A helical minibinder for ribosomal silencing factor RsfS

The target was RsfS from Alphaproteobacteria, a factor that restrains translation by keeping ribosomal subunits apart. Its binding site was a largely hydrophobic stretch of beta sheet and helix, bordered by polar and acidic loops.

Target sequence: MKKPKTLSSKQLLEFTLKSLENDKGIDIVSIDLVGRSSIADYMIVASGNTVRQVTAMANNLIKKYKEAGIKTPSPEGMSNGDWVLIDANDILVHIFRPEVRDFYSLEKMWEKSVEEITSDIIKN

Starting binder, 68 residues: SDEELRELAIKDIEDLLKYYEEIKDETIAVIEANPGNKKEVEYKLYKLKEFSEMIAILIKYIIKRAFN

Predicted structure:
């Protein structure tokens, strides 16, 4: 009996980035959250210019996960298409329209300021 | 360890709620400064509602990973 395929967090990251790139995702970024957040190992943020592009990117990613045997819950926000959230267990994927992404700037929450870290070291 | 994960989860939730409060305060300030543009006010309130719903979902995911 074949066991389901299991991808490491990094393999899942590369799989996900490839899907978003193939679908012409815009400004695709990944953030390493290991040791910094409990929500996921990696967060991916990408943009699609229209509601249709955002929902197509999300649907194609979910389809590729299913074909690879990767179980995911139903995505959030698909009906609006402004902000789609896909929980792929180790990876949390955000797909935004650009103006919505700029409005929320959510990825800033999990990025430390390099200047804050450097300032603490220098002054000590 | 499970305790370290739960500590990160509490911090994530606190950070998300703080960030929500910042966006809420900025949004309300803009609305109060320009109350006559009803269409723009409705749009900003809709975006704030969407944000609050997504924050709740993110908190649900944090709890699921840290406590289940």
């Amino acid at each position: 009996m074949k066991k389901p395929k299991t991808l490491s967090s990094k393999q899942l990251l590369e799989f996900t980035l490839k899907s978003l790139e193939n679908d012409k995702g815009i400004d695709i970024v990944s953030i390493d959250l290991v040791g910094r957040s409990s929500i996921a190992d990696y967060m991916i943020v990408a943009s699609g210019n229209t509601v249709r592009q955002v929902t197509a990117m999300a649907n194609n990613l979910i389809k590729k996960y299913k074909e690879a045997g990767i179980k995911t819950p139903s995505p959030e926000g698909m009906s609006n298409g402004d902000w789609v959230l896909i929980d792929a267990n180790d990876i949390l994927v955000h797909i935004f329209r650009p103006e919505v992404r700029d409005f929320y700037s959510l990825e800033k929450m999990w990025e430390k300021s390099v200047e804050e870290i450097t300032s603490d070291i220098i002054k000590n | 360890s499970d305790e370290e994960l739960r500590e990160l989860a509490i911090k994530d939730i606190e950070d998300l709620l703080k960030y929500y409060e910042e966006i809420k305060d900025e949004t309300i300030a803009v609305i109060e400064a320009n109350p006559g543009n009803k269409k723009e006010v409705e749009y900003k309130l809709y975006k704030l509602k969407e944000f609050s719903e997504m924050i709740a979902i993110l908190i649900k995911y944090i709890i699921k990973r840290a406590f289940n």

All structures and binding outcomes here were predicted, not measured. Each variant was made from the best design so far, called the reference, and its substitutions were carried forward only if it became the new reference. Substituted residues belong to the binder, and their contact partners to the target.

1. Y61K replaced a tyrosine in the binder's second helix that rested on target Leu85, Asp87 and Leu92. In predicted binding, the advantage went to the variant, which became the reference. Lys61 formed a salt bridge with Asp87 and hydrogen bonds to the Ile39 and Asn89 backbones while still touching Leu92. A flexible chain with a positive tip probably suited this boundary between hydrophobic sheet and acidic loop.

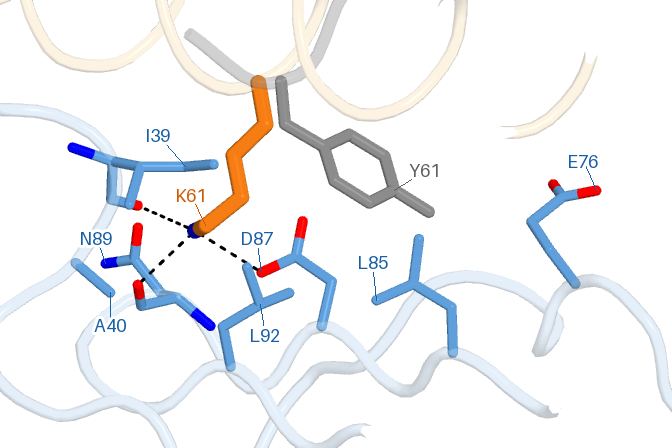
Y61K, with the old side chain in gray, the new in orange, and target residues including Ile39, Asp87, Asn89 and Leu92 in blue. Here and below, any dashes link polar atoms that lie close in one sampled model; the text counts only contacts that most of the models share.

2. E50K and I62L both altered the second helix. Glu50 lay against target Trp83, hydrogen-bonded to Tyr104 and sat near the like-charged Asp82; Ile62 touched Ile39. Predicted binding strength seemed level with the reference. Lys50 hydrogen-bonded to Asn80, and Leu62 kept the Ile39 contact. Relief of charge repulsion may have been offset by lost contacts, including binder Lys47's salt bridge to Asp82.

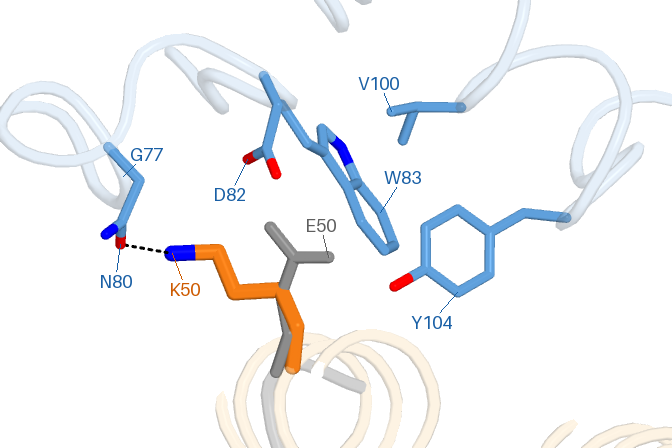
E50K beside target Asn80, Asp82, Trp83 and Tyr104.

3. F51M and E53K changed a second-helix phenylalanine lying against target Trp83, Tyr104 and Leu106, and a glutamate with no steady partner. Modelled affinity rose, and this variant became the reference. Met51 retained Trp83 and Tyr104, while Lys53 remained free. Binder Tyr43 and Glu50 gained hydrogen bonds to Arg97 and Asn80, respectively. Pliable methionine may have let the helix settle, or lysine may have complemented the acidic surface; their contributions were not separated.

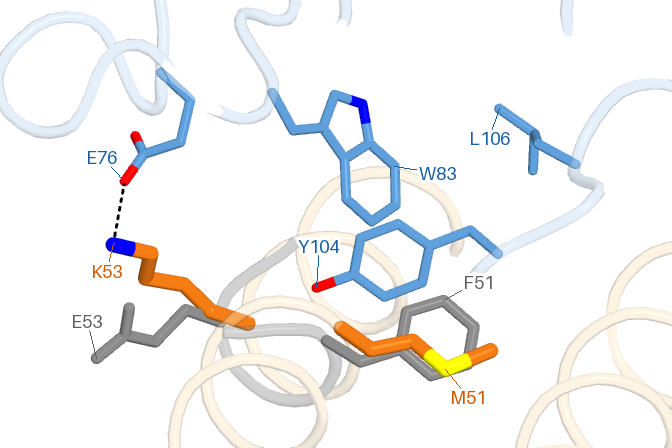
F51M and E53K with target Glu76, Trp83, Tyr104 and Leu106.

4. D12K reversed the charge of a first-helix aspartate hydrogen-bonded to target Ser37 and Ser38, and I62V shortened a side chain touching Ile39. Binding was expected to fall sharply. Lys12 reached instead to the Met109 backbone and Trp110, while Val62 still met Ile39. Losing aspartate's hold on the serine loop was the likeliest cause, although valine may have contributed.

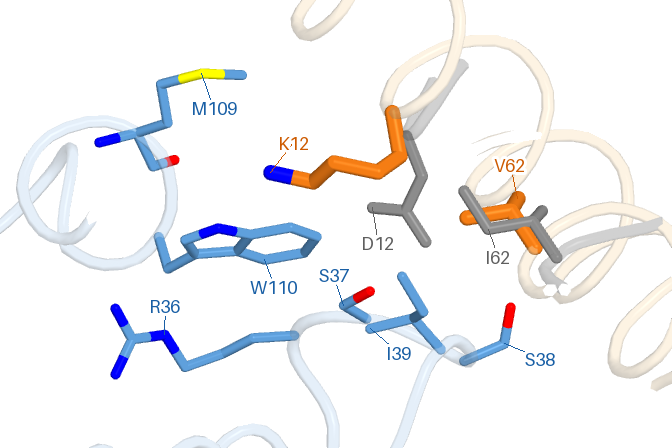
D12K and I62V with target Ser37, Ser38, Ile39, Met109 and Trp110.

5. A9N and M51A replaced a first-helix alanine that grazed target Ser38 and the methionine against Trp83 and Tyr104. The predicted binding advantage stayed with the reference. Asn9 hydrogen-bonded to Ser38, but binder Asp12 lost its bonds to that serine, and Ala51 no longer reached Trp83. Competition for the serine and thinner hydrophobic packing were both plausible costs.

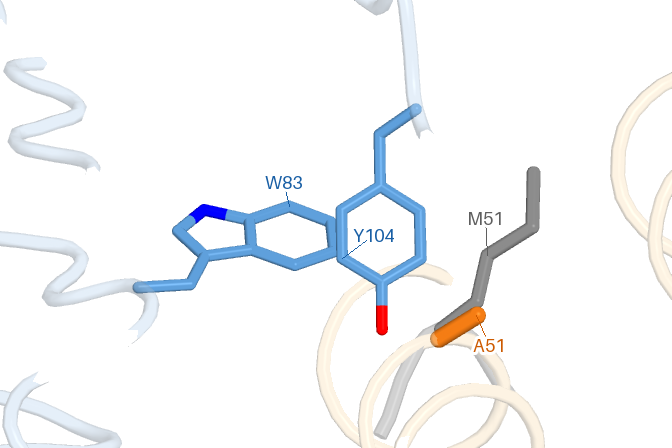
M51A beside target Trp83 and Tyr104.

6. L58M exchanged a second-helix leucine that touched target Ile39. Computed binding strength appeared to match the reference. Met58 additionally reached Trp83 and Leu92, but the cost of ordering a more flexible chain may have cancelled the benefit of wider contact.

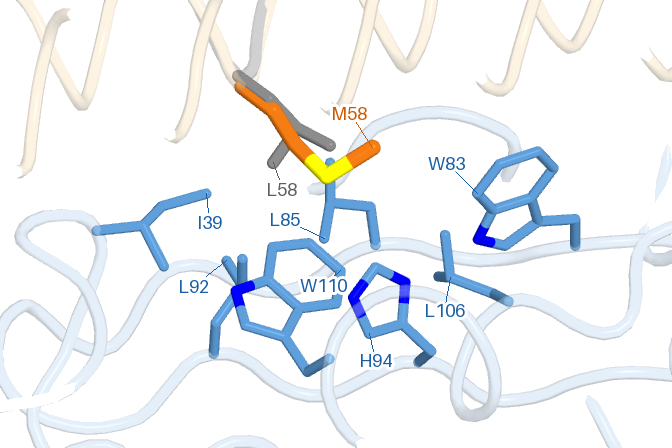
L58M among target Ile39, Trp83, Leu85 and Leu92.

7. L5I, A9L, Y46F and K53E came together. Leu5 and, marginally, Ala9 touched target Ser38; second-helix Tyr46 hydrogen-bonded to Asn80 and Asp82; Lys53 had no steady partner. Predicted affinity sank far below the reference. Ile5 lost Ser38, Leu9 only brushed it, and Glu53 stayed free. Phe46, lacking a hydroxyl, lost both hydrogen bonds. These losses, perhaps with added negative charge facing an acidic site, could account for the decline.

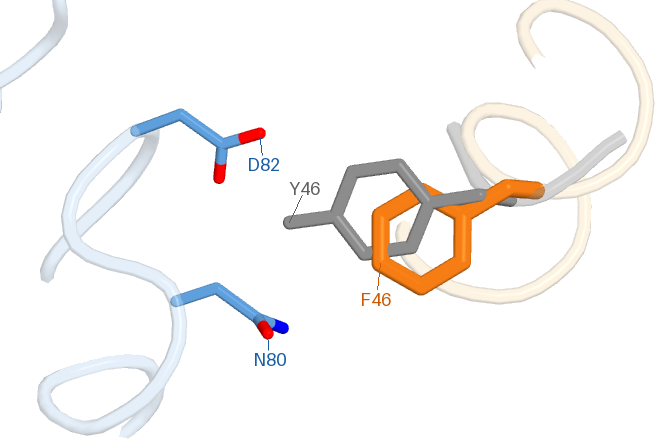
Y46F beside target Asn80 and Asp82.

8. L5Y, A9G, I57L and L58A altered the two residues near target Ser38 and those resting on Glu76 and Ile39. The model expected binding to drop steeply. Tyr5 and the Gly9 backbone hydrogen-bonded to Ser38, and Leu57 kept Glu76, but Ala58 scarcely reached Ile39. A hydrophobic gap and a helix-weakening glycine may have outweighed the new bonds.

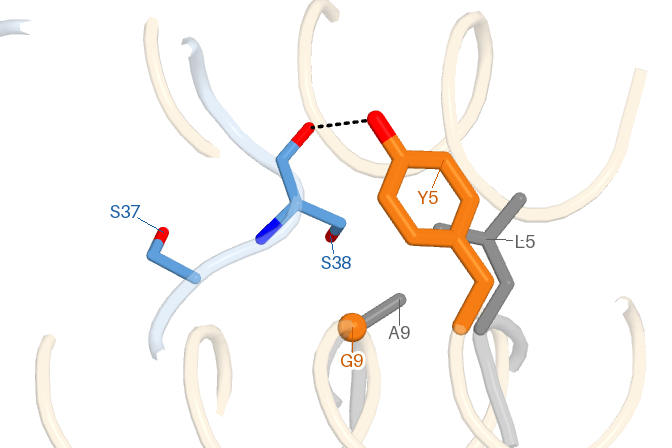
L5Y and A9G beside target Ser37 and Ser38.

9. D15W and Y46L replaced a first-helix aspartate that skimmed target Met109 and the tyrosine bonded to Asn80 and Asp82. The reference held the advantage in modelled binding. Trp15 lay against Met109, which binder Tyr19 ceased to touch, and Leu46 found no steady partner. The variant seemingly traded one hydrophobic contact for another while surrendering polar ones.

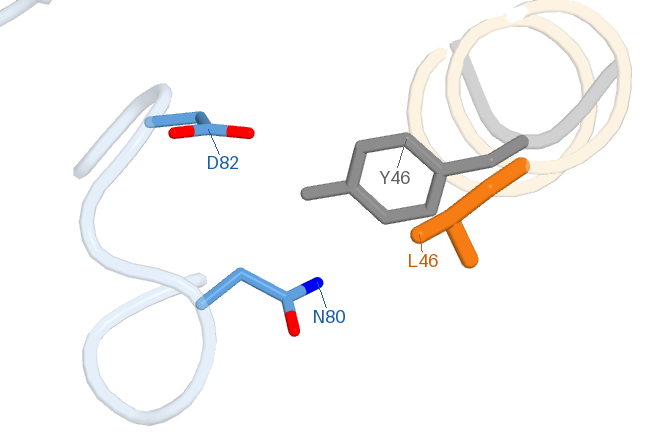
Y46L beside target Asn80 and Asp82.

10. Y43K changed a second-helix tyrosine hydrogen-bonded to target Arg97 and Glu99. Predicted binding strength was lower than for the reference. Lys43 made no lasting contact, and binder Glu50 lost its bond to Asn80. A neutral hydroxyl can partner either charge, whereas lysine may have been repelled by Arg97.

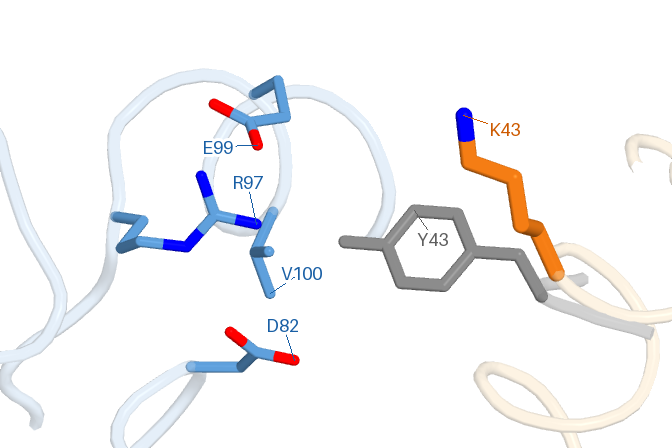
Y43K with target Asp82, Arg97, Glu99 and Val100.

11. L5I, Y43L, K47L and I62K were combined. Leu5 touched target Ser38, Tyr43 bonded to Arg97 and Glu99, and Ile62 met Ile39. Second-helix Lys47 paired with Glu99 and lay along Phe103 and Tyr104. Computed affinity fell far below the reference. Ile5 and Leu43 lost their partners, Leu47 exchanged Glu99 for Val100, and Lys62 added hydrogen bonds to Ser37 and Ser38. The vacated contacts and a charge beside hydrophobic Ile39 were possible causes.

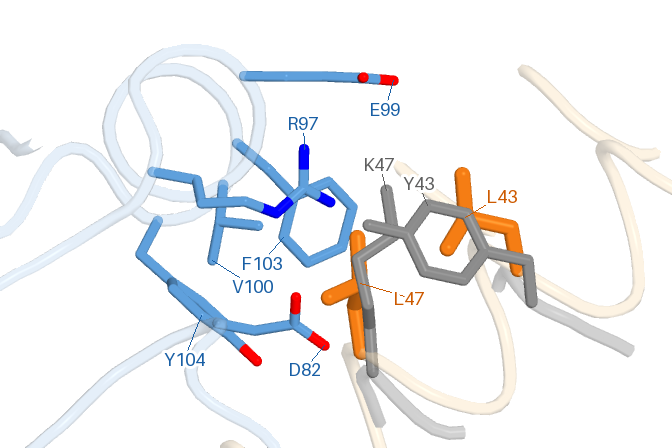
K47L and Y43L with target Arg97, Glu99, Val100, Phe103 and Tyr104.

12. K61R replaced the lysine that paired with target Asp87 and touched Ile39 and Leu92. Binding was predicted to weaken. Arg61 kept the salt bridge and bonded to the Ile39 and Asn89 backbones, but no longer nestled against Ile39, and binder Arg65 lost a hydrogen bond to Asn89. Positive charge alone seemed insufficient; the broader arginine tip perhaps fitted less well.

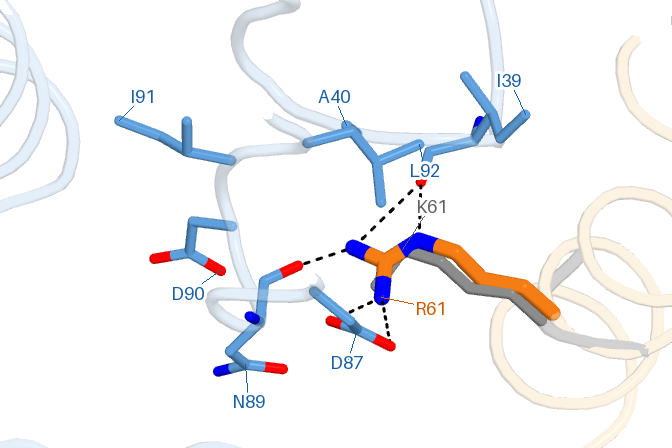
K61R among target Ile39, Asp87, Asn89 and Leu92.

13. R6Q, Y19H, D25S and K47L spanned both helices. Arg6 and Asp25 had no steady partners. Tyr19 touched target Tyr104, Leu106 and Met109, while Lys47 engaged Glu99, Phe103 and Tyr104. Predicted binding favored the variant, which became the reference. His19 hydrogen-bonded to the backbones of both Tyr104 and Ser105, and Leu47 covered Val100, Phe103 and Tyr104. The added backbone bond and the hydrophobic match may each have helped, but neither was isolated, and K47L had also been present in the much poorer variant 11.

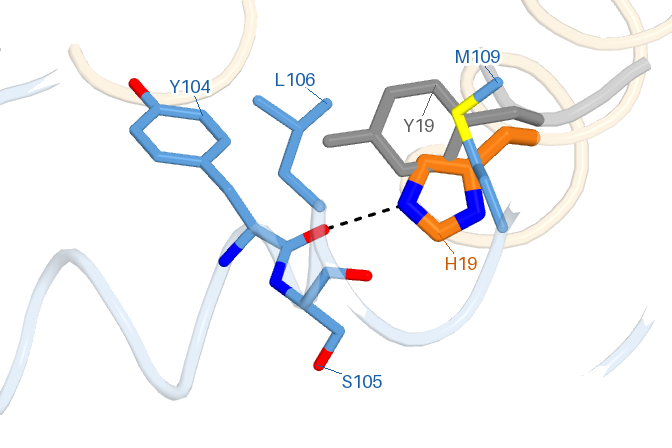
Y19H with target Tyr104, Ser105, Leu106 and Met109.

14. L5M changed the first-helix leucine resting on target Ser38. Modelled binding strength seemed equal to that of the reference. Met5 made the same contact, suggesting that either side chain could cover this edge of the site.

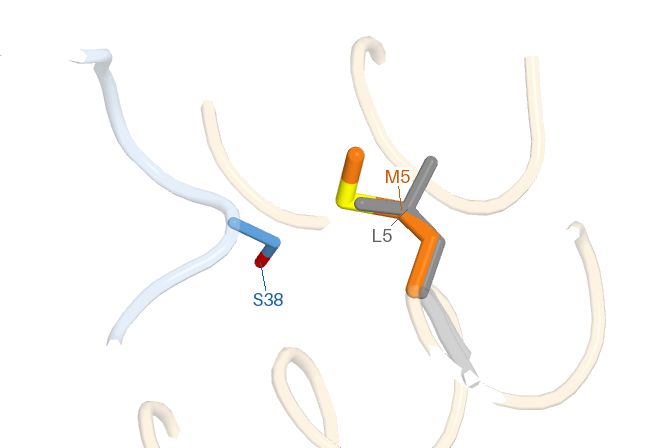
L5M beside target Ser38.

15. L5M was paired with L48I, altering the leucine on target Ser38 and a second-helix leucine that grazed Phe103. Predicted affinity stayed about level with the reference. Met5 kept Ser38, and Ile48 met Phe103 more fully, apparently too small a gain to matter.

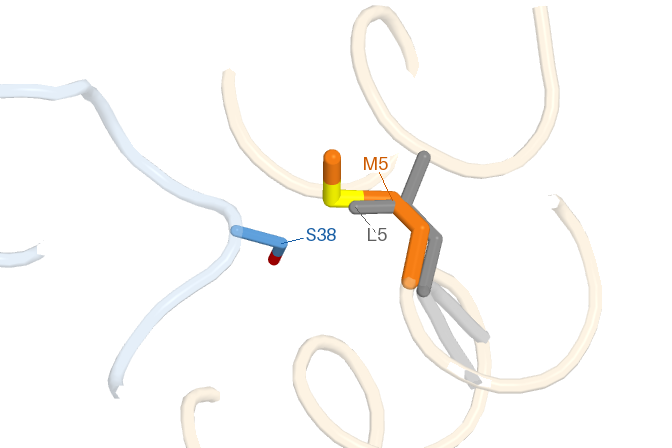
L5M and target Ser38 in the double variant.

16. I23L and L47I exchanged isomers at a first-helix residue touching target Phe103 and at the leucine covering Val100, Phe103 and Tyr104. The model expected binding to fall. Leu23 gained Tyr104, but Ile47 lost its packing against Val100 and Tyr104, and binder His19 lost Ser105. Branching nearer the backbone may have suited position 47 poorly, though I23L could have shared responsibility.

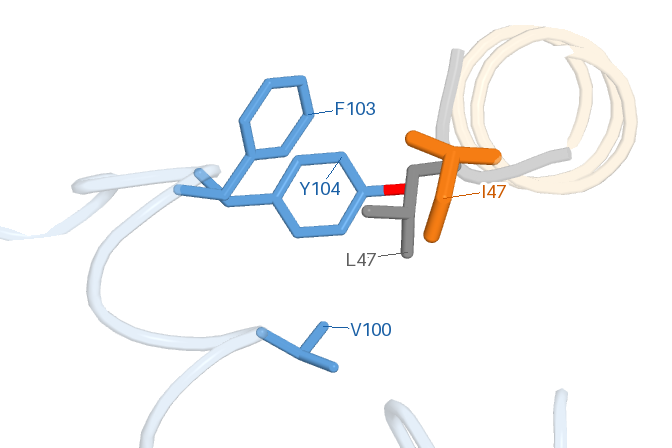
L47I with target Val100, Phe103 and Tyr104.

17. E7A and L58M replaced a first-helix glutamate with no steady partner and the leucine now touching target Ile39, Leu85 and Leu92. In computed binding, variant and reference tied. Met58 gave up Leu85 but added Trp83, His94 and Leu106. As in variant 6, its wider reach brought no evident benefit.

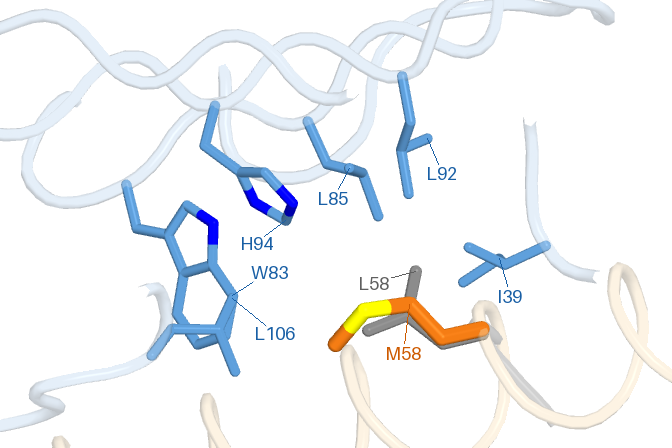
L58M among target Ile39, Trp83, Leu85, Leu92, His94 and Leu106.

The best design was variant 13, carrying R6Q, Y19H, D25S, K47L, F51M, E53K and Y61K. It was predicted to bind far better than the starting design, with a confidently modelled interface.

Final sequence: SDEELQELAIKDIEDLLKHYEEIKSETIAVIEANPGNKKEVEYKLYLLKEMSKMIAILIKKIIKRAFN

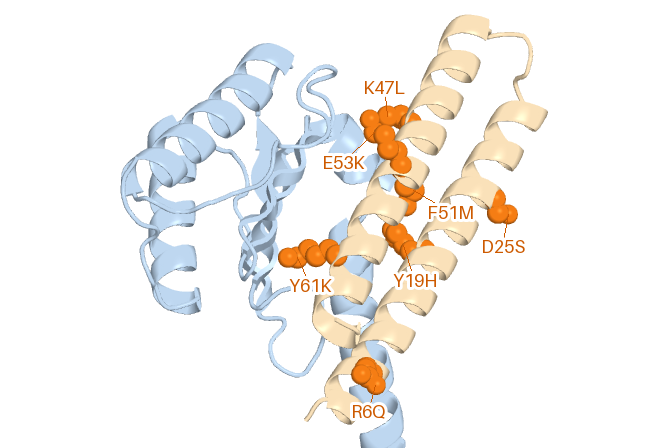
The final complex, with the target in pale blue, the binder in pale orange and side chains differing from the start as orange spheres.

The predictions favored a hydrophobic center with precisely matched polar edges. At the center, binder Leu47, Met51, Met54 and Leu58 covered target Val100, Phe103, Tyr104, Trp83, Leu85 and Ile39, with methionine also acceptable at position 58. At the edges, single substitutions gave the clearest preferences: lysine over tyrosine or arginine at 61, facing target Asp87, and tyrosine over lysine at 43, facing Arg97. Combined substitutions suggested aspartate at 12 for the target's serine loop, a tyrosine hydroxyl at 46 for Asp82, and histidine at 19 for the Tyr104 and Ser105 backbones. Binder Arg65, never varied, also engaged the target's loops.

The predictions disfavored variants that removed the hydrogen-bonding groups at binder positions 12, 43 or 46, shrank 51 or 58 to alanine, or placed isoleucine at 5 or 47, although most of these substitutions were tested only alongside others. Extra contacts alone did not reliably improve predicted binding.